The target is a DUF930 domain-containing protein from Hyphomicrobiales.

Target sequence: MLKLSPETRLEQRCDARAMGAVGREHKGYKPDEFVAYAFADPVIRGSQIKAPGGAIRSGGKWYRLSYVCETSPDGLDVKSFAYQLGTEVPRSEWDEHYLVPR

Starting minibinder sequence: MKRYEVWVKTDVEFSDDNFPEMIKVFEEVLEEVAEETGKYPEIKKVRWRANKDGTFSQKFIFVLR

Here is the predicted structure of the unmutated complex.
């Protein structure tokens, strides 16, 4: 039976937290996708991931987002999470940063 | 690098608050894709939305190894 790797669990947990946090804290945002590597590769060390160059999609637009996130060893519980929501990514830049319109 | 995409529809909401159930769906889809392709898929991206009928649509994008 196939299982997610620990690194995939960590990434998916933290990306989900990023979308949840933005949705709760920024009225009118309904995040539906996150690309952690849009502008820089994330760095994983143990149960911590830093995503300095991510992008988050809401309402058909993409915005820069960086985060630092740490989980339990099994990747299910977020122990710490901090993020910074940035500016809208111009549509002309989407293709070069792996951002899809839908 | 070869990408493989699949859409699924479930009654499982993908959200920060429902992550354990979300992971179960991920692993079921992962196994189905592995069986369908004969390869080892790795999840690259997941997109989701709520449907009007109360279900959820999820698009999985895999890299196949």
């Amino acid at each position: 039976m196939l299982k997610l790797s620990p690194e995939t669990r960590l990434e998916q947990r933290c990306d989900a937290r990023a979308m949840g946090a933005v949705g709760r804290e920024h009225k009118g945002y309904k995040p539906d996708e996150f690309v952690a590597y849009a502008f820089a590769d994330p760095v994983i060390r143990g149960s911590q991931i830093k995503a300095p160059g991510g992008a988050i999609r809401s309402g058909g637009k993409w915005y820069r987002l960086s985060y630092v996130c740490e989980t339990s060893p099994d990747g299910l519980d977020v122990k710490s999470f901090a993020y910074q929501l940035g500016t809208e990514v111009p549509r002309s830049e989407w293709d070069e940063h792996y951002l899809v319109p839908r | 690098m070869k990408r493989y995409e699949v859409w699924v529809k479930t009654d499982v909401e993908f959200s920060d608050d429902n992550f354990p159930e979300m992971i179960k769906v991920f692993e079921e889809v992962l196994e189905e894709v592995a069986e369908e392709t004969g390869k080892y898929p790795e999840i690259k991206k997941v997109r989701w939305r709520a449907n009007k009928d109360g279900t959820f649509s999820q698009k999985f994008i895999f890299v196949l190894r």

All structures and binding effects described here are model predictions, and experiments might show something different.

The first mutant carries D16E, with the starting design as the reference. Binder D16, in a loop, forms salt bridges with target R13, R17 and R24, touches A16, and hydrogen-bonds through its backbone to R13. Predicted affinity is essentially unchanged, and the reference stays. Glutamate loses the hydrogen bond but keeps the salt bridges, suggesting that the flexible arginines accommodate either acid.

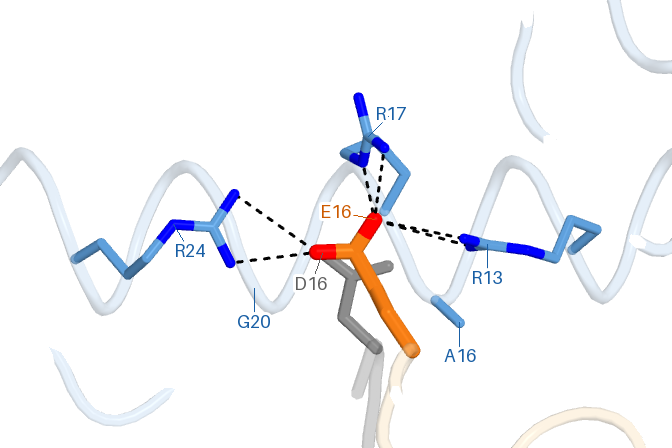
Binder D16E, with the old side chain gray, the new one orange, and target residues including R13, R17 and R24 blue. Dashes in these pictures mark polar contacts in a single prediction; only those that persist from model to model count as bonds in the text.

F19Q changes a residue in the binder's first helix that rests against target Q12, R13 and L76. The mutant ranks far lower. It cannot be placed reliably on the target, but a likely cause is that polar glutamine cannot replace the ring's broad nonpolar surface.

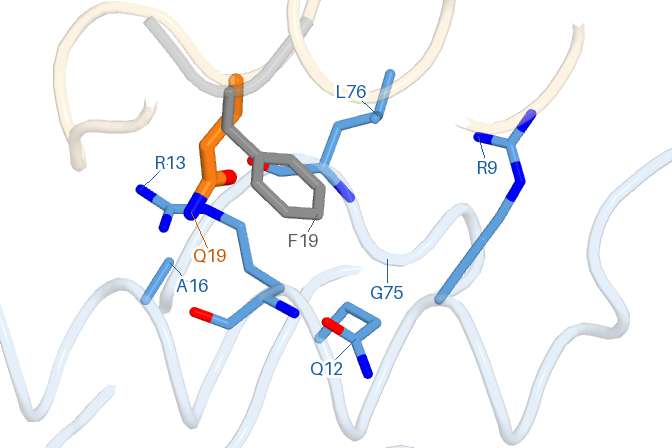
Binder F19Q, laid onto the reference pose, beside target Q12, R13 and L76.

D16F and F19E together alter the binder's contacts with the target's arginine cluster and with Q12 and L76. Predicted affinity is much lower, and the binding geometry is uncertain. Exchanging the acidic and aromatic positions plausibly mismatches both sites, though their effects cannot be separated.

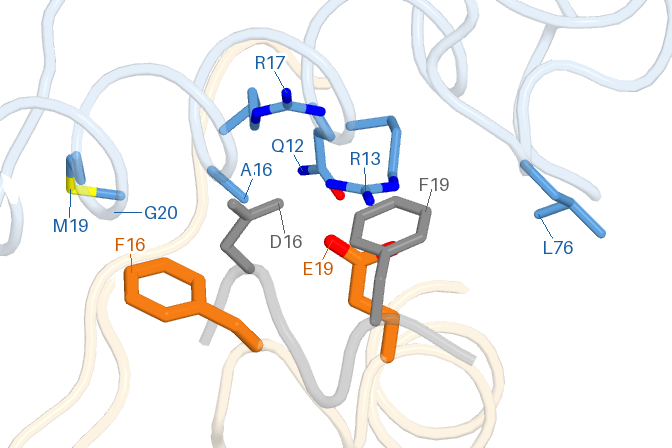
Binder D16F and F19E with target Q12, R13, R17 and L76.

D16T is paired with R47A. Binder D16 faces the arginines, while R47, on the second strand, forms a salt bridge with target E33, hydrogen-bonds to the R102 backbone and lies near the like-charged R57. This pair comes out far behind in the prediction. No dependable complex emerges, and lost charge pairing at either position could be responsible.

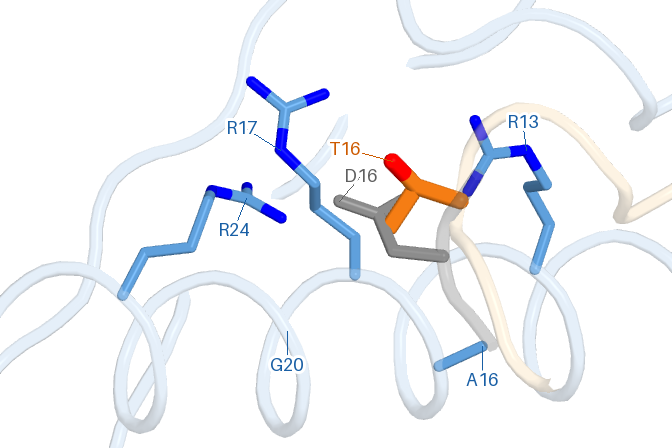
Binder D16T near target R13, R17 and R24.

D16Q alone replaces the binder acid that bridges target R13, R17 and R24 with an amide. It ranks far worse, with no trustworthy placement. Glutamine is about the size of the tolerated glutamate, so negative charge appears to be what this position needs.

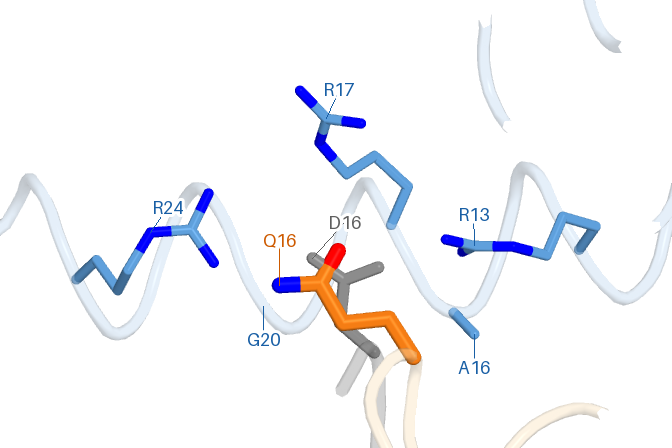
Binder D16Q beside target R13, A16, R17 and R24.

The next mutant combines F19Y, at the binder ring touching target Q12, R13 and L76, with K45L, at a second-strand lysine paired with target E33. Its predicted affinity is far lower, and its contacts are unresolved. The added hydroxyl may be hard to bury, or the lost salt bridge may be costly, or both.

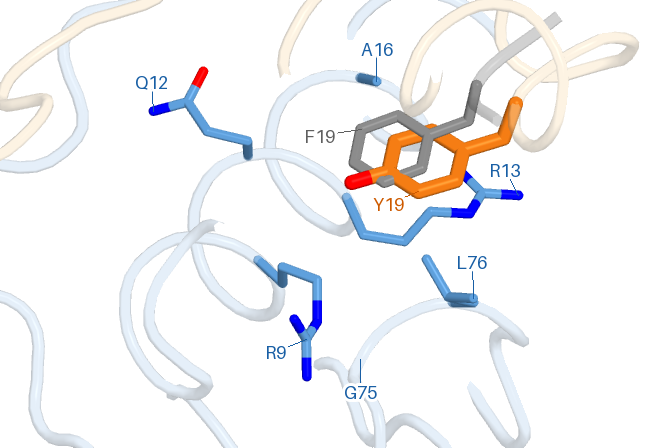
Binder F19Y among target Q12, R13, A16 and L76.

R47A is now made alone, removing the binder side chain that reaches target E33 and the R102 backbone. The mutant ranks level with the reference and is not kept. Alanine retains only a contact with target E33; relief of repulsion from target R57 may offset the lost bonds. This points to D16T as the main liability in the earlier pair.

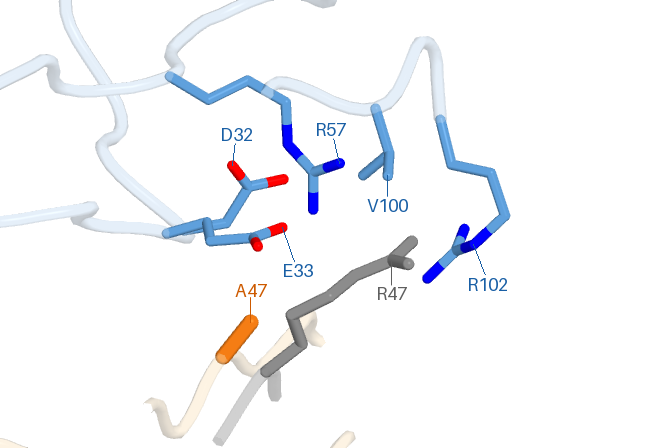
Binder R47A with target E33, R57 and R102.

D16E, facing the target arginines, returns alongside L30R, which changes a leucine in the binder's first helix that touches target L2. The combination ranks far lower and has no well-defined bound position. Since D16E alone is neutral, the likely problem is a charged side chain placed against the target's leucine.

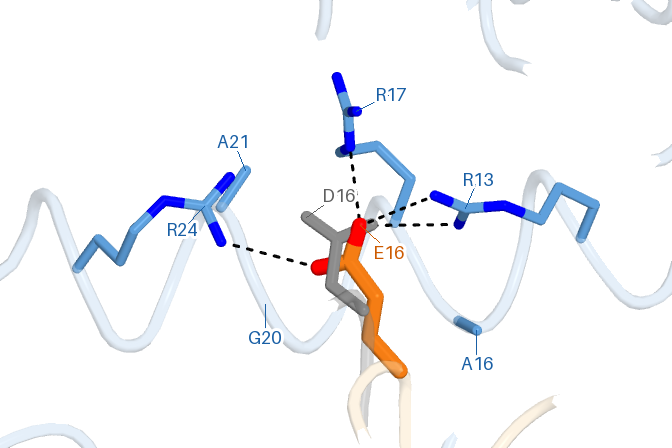
Binder D16E near target R13, R17, A21 and R24.

L30Y and K44F put aromatic rings where the binder's helix meets target L2 and its second strand meets target Y37. Predicted affinity is lower. The modelled complex is too uncertain to show why; tyrosine may fit poorly beside target L2, but neither mutation is tested alone.

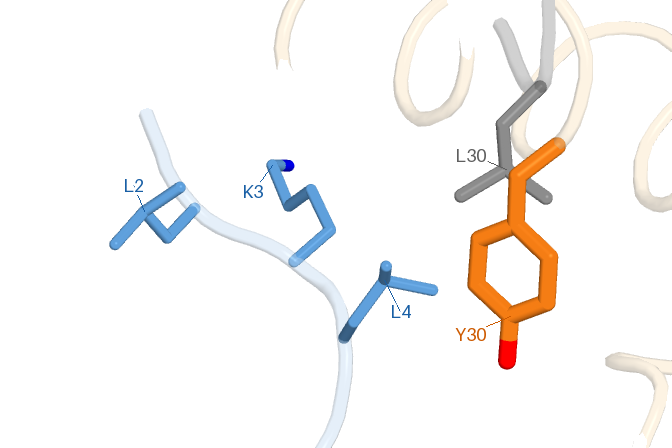
Binder L30Y beside target L2, K3 and L4.

E27P and R47P come next. Binder E27, in the first helix, touches target K3 and hydrogen-bonds to the L4 backbone, while binder R47 pairs with target E33. In the prediction this mutant falls far behind, without a credible docking arrangement. Proline lacks a backbone NH and restricts the chain, so it may distort the helix, the strand or both.

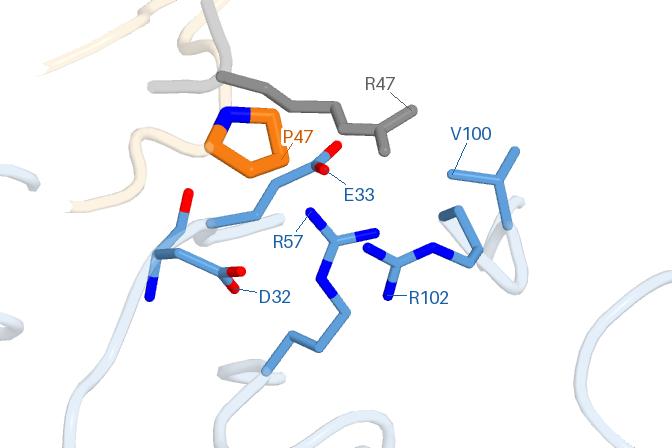
Binder R47P, laid onto the reference pose, near target D32, E33 and R102.

D16E is combined with L30A, lengthening the binder acid at the arginine cluster and shortening the side chain against target L2. The mutant ranks worse, and its interface cannot be read reliably. Given the tolerance for D16E alone, alanine is probably too small to supply leucine's hydrophobic contact.

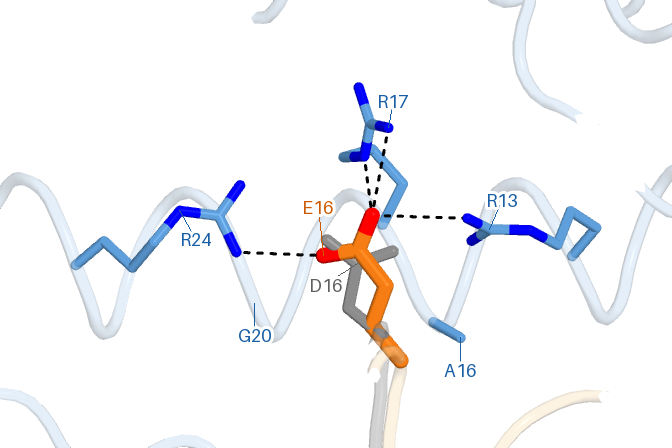
Binder D16E with target R13, R17, G20 and R24.

K45R exchanges one basic residue for another where the binder's second strand forms a salt bridge with target E33. Predicted affinity is much higher, and this mutant becomes the reference. Arginine keeps the bridge and also reaches target V35 and V100. Nearby, the backbone of binder K44 gains a hydrogen bond to target Y37, and binder R47 gains contact with target D32 and a hydrogen bond to the V100 backbone. The longer side chain and broad guanidinium group may help seat the whole strand.

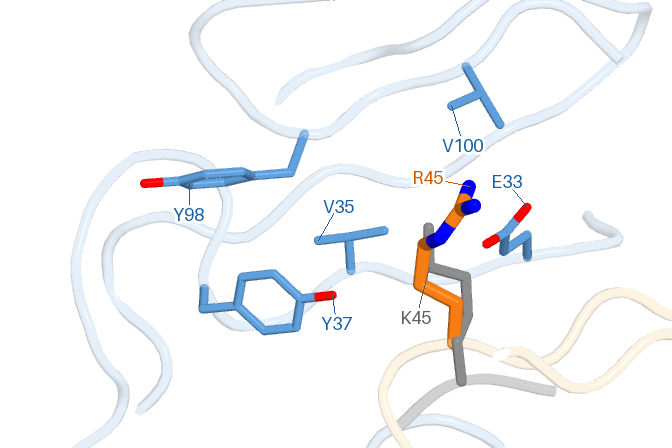
Binder K45R among target E33, V35, Y37 and V100.

On this background, F19S and W48V shrink two binder aromatics. F19 touches target Q12, R13, A16 and L76; binder W48, on the second strand, touches target M19 and D32 and hydrogen-bonds to the P31 and D32 backbones. The pair ranks far worse, leaving no reliable view of the complex. Loss of the phenyl ring would fit the F19Q result, although this mutant cannot separate the two mutations.

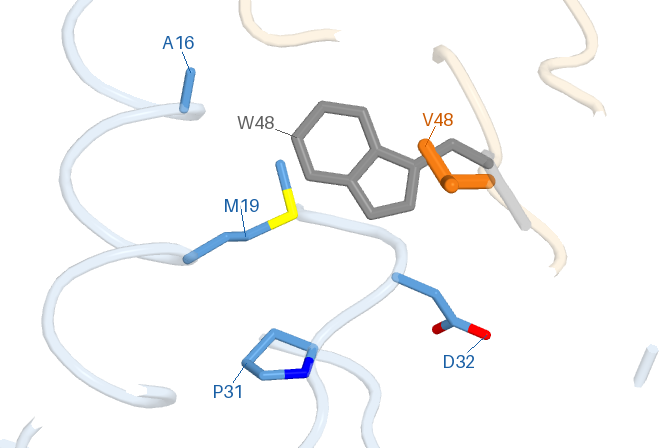
Binder W48V, laid onto the reference pose, with target M19, P31 and D32.

D16Y and R47N replace the binder's loop acid, paired with the target arginines, and the strand arginine that now contacts target D32, E33, R57, V100 and R102. The mutant comes out well behind in the prediction, by a large margin. Its placement is doubtful, but earlier results suggest that losing the negative charge could be explanation enough.

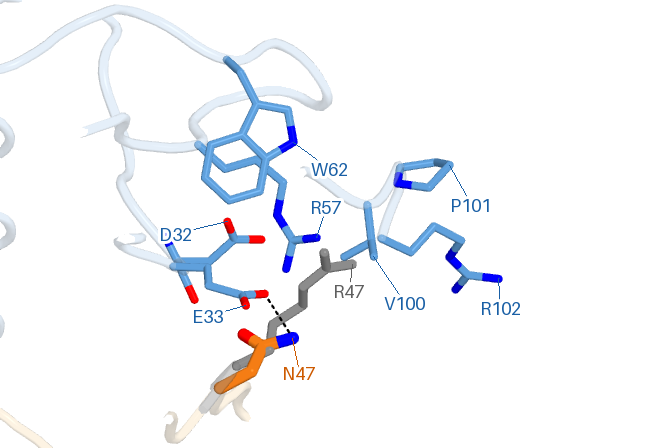
Binder R47N near target D32, E33, R57 and R102.

F19Q is joined by W48Y, changing the binder rings that lie against target L76 and M19, respectively. Predicted affinity is far lower, with no settled binding mode. F19Q alone has a similarly large effect on the starting design, so little can be inferred about tyrosine at position 48.

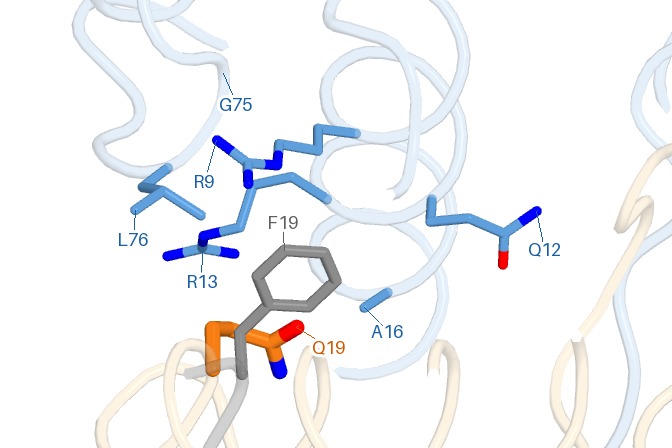
Binder F19Q beside target Q12, R13, A16 and L76.

K44L and W48V both lie on the binder's second strand, where K44 contacts target Y37 and W48 contacts target M19, P31 and D32. This mutant ranks higher and becomes the reference, with K45R retained. Binder L44 preserves the contact and backbone hydrogen bond with target Y37. Binder V48 keeps its backbone pairing with target D32 but gives up M19 and P31, and binder R45 loses target V35 and V100. The contacts do not explain the gain; valine's preference for strands, or leucine's compatibility with an aromatic neighbour, may contribute.

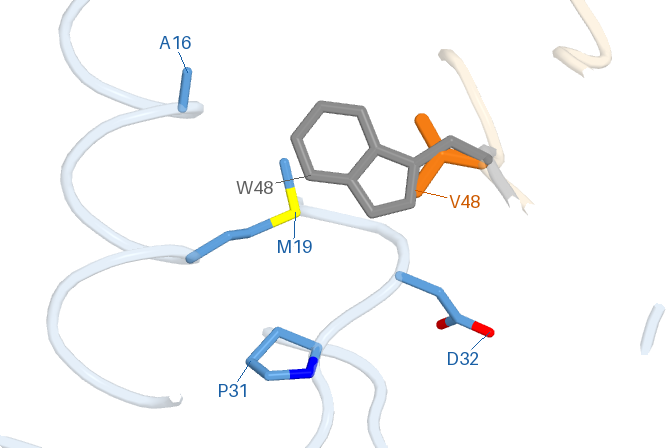
Binder W48V near target A16, M19, P31 and D32.

D16P and E27K alter two binder acids, one at the arginine cluster and the other at target K3 and the L4 backbone. The result ranks far lower, and the model cannot position it with confidence. Proline removes the loop's charge pairing, while lysine may repel target K3 and lose the hydrogen bond; either could matter.

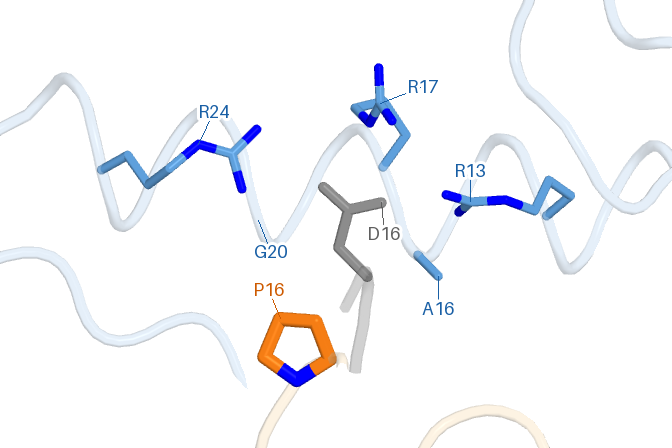
Binder D16P, laid onto the reference pose, with target R13, R17 and R24.

V48W restores tryptophan where the binder's valine pairs with the backbone of target D32, leaving L44 in place. Predicted affinity is lower. Tryptophan keeps that pairing and adds contacts with target A16 and M19, so more contact need not mean a better rank. The reversal isolates a benefit of valine in this background, perhaps from better support of the strand's shape.

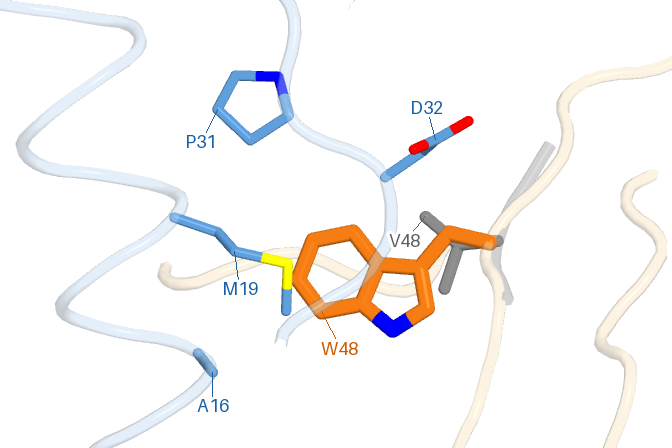
Binder V48W with target A16, M19 and D32.

F14Y changes a binder loop residue with no consistent target contact, and the accompanying F26M changes a first-helix residue against target L4 and Q12. The mutant comes out behind in the prediction. Binder Y14 hydrogen-bonds to target Q12 and touches A16 and M19, M26 keeps the old partners, and binder E27 and L30 gain contact with target L4. However, binder D16 loses target A16, binder F19 loses target L76, and binder L44 loses its hydrogen bond to target Y37. The new contacts may come at the expense of the existing fit, though neither mutation can be singled out.

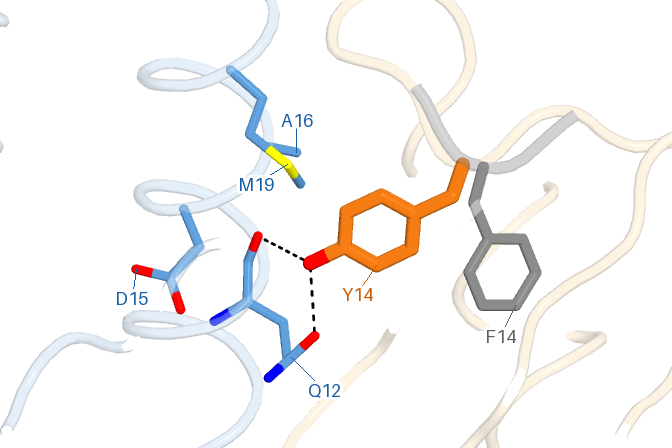
Binder F14Y beside target Q12, D15, A16 and M19.

The best design overall carries K44L, K45R and W48V. Its predicted affinity is much higher than that of the starting design, and its interface is modelled with confidence.

Final sequence: MKRYEVWVKTDVEFSDDNFPEMIKVFEEVLEEVAEETGKYPEILRVRVRANKDGTFSQKFIFVLR

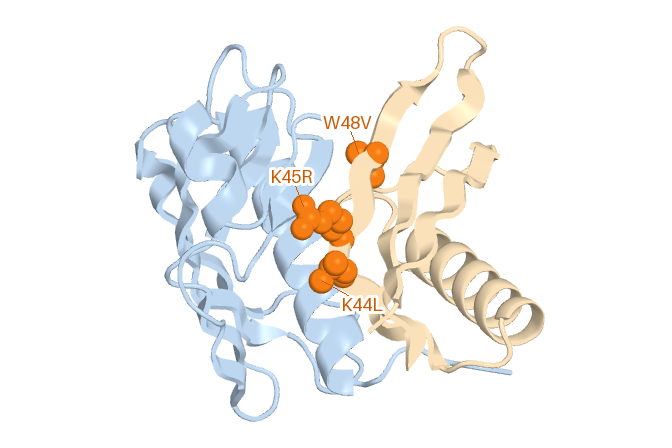
The final complex, with the target pale blue, the binder pale orange, and the K44L, K45R and W48V side chains as orange spheres.

The predictions favor an acid at binder position 16, either aspartate or glutamate, facing target R13, R17 and R24. Along the binder's first helix, they favor phenylalanine at 19 against target Q12, R13, A16 and L76, and leucine at 30 against target L2. Binder F26 and E27 engage the region around target L4, although they are changed only alongside other residues, and the untested binder E31 meets target M1 and L2.

On the binder's second strand, the clearest preference is for arginine at 45, which in the final model pairs with target E33 and hydrogen-bonds to the Y98 backbone. Valine is favored over tryptophan at 48, where the backbone pairs with target D32. Leucine at 44 is compatible with target Y37, though its own benefit is unproven, and binder R47 appears dispensable in the starting design. The predictions argue against removing the charge at 16, putting a polar side chain at 19, placing a charged or very small residue at 30 and, more tentatively, introducing proline into the contacting helix or strand.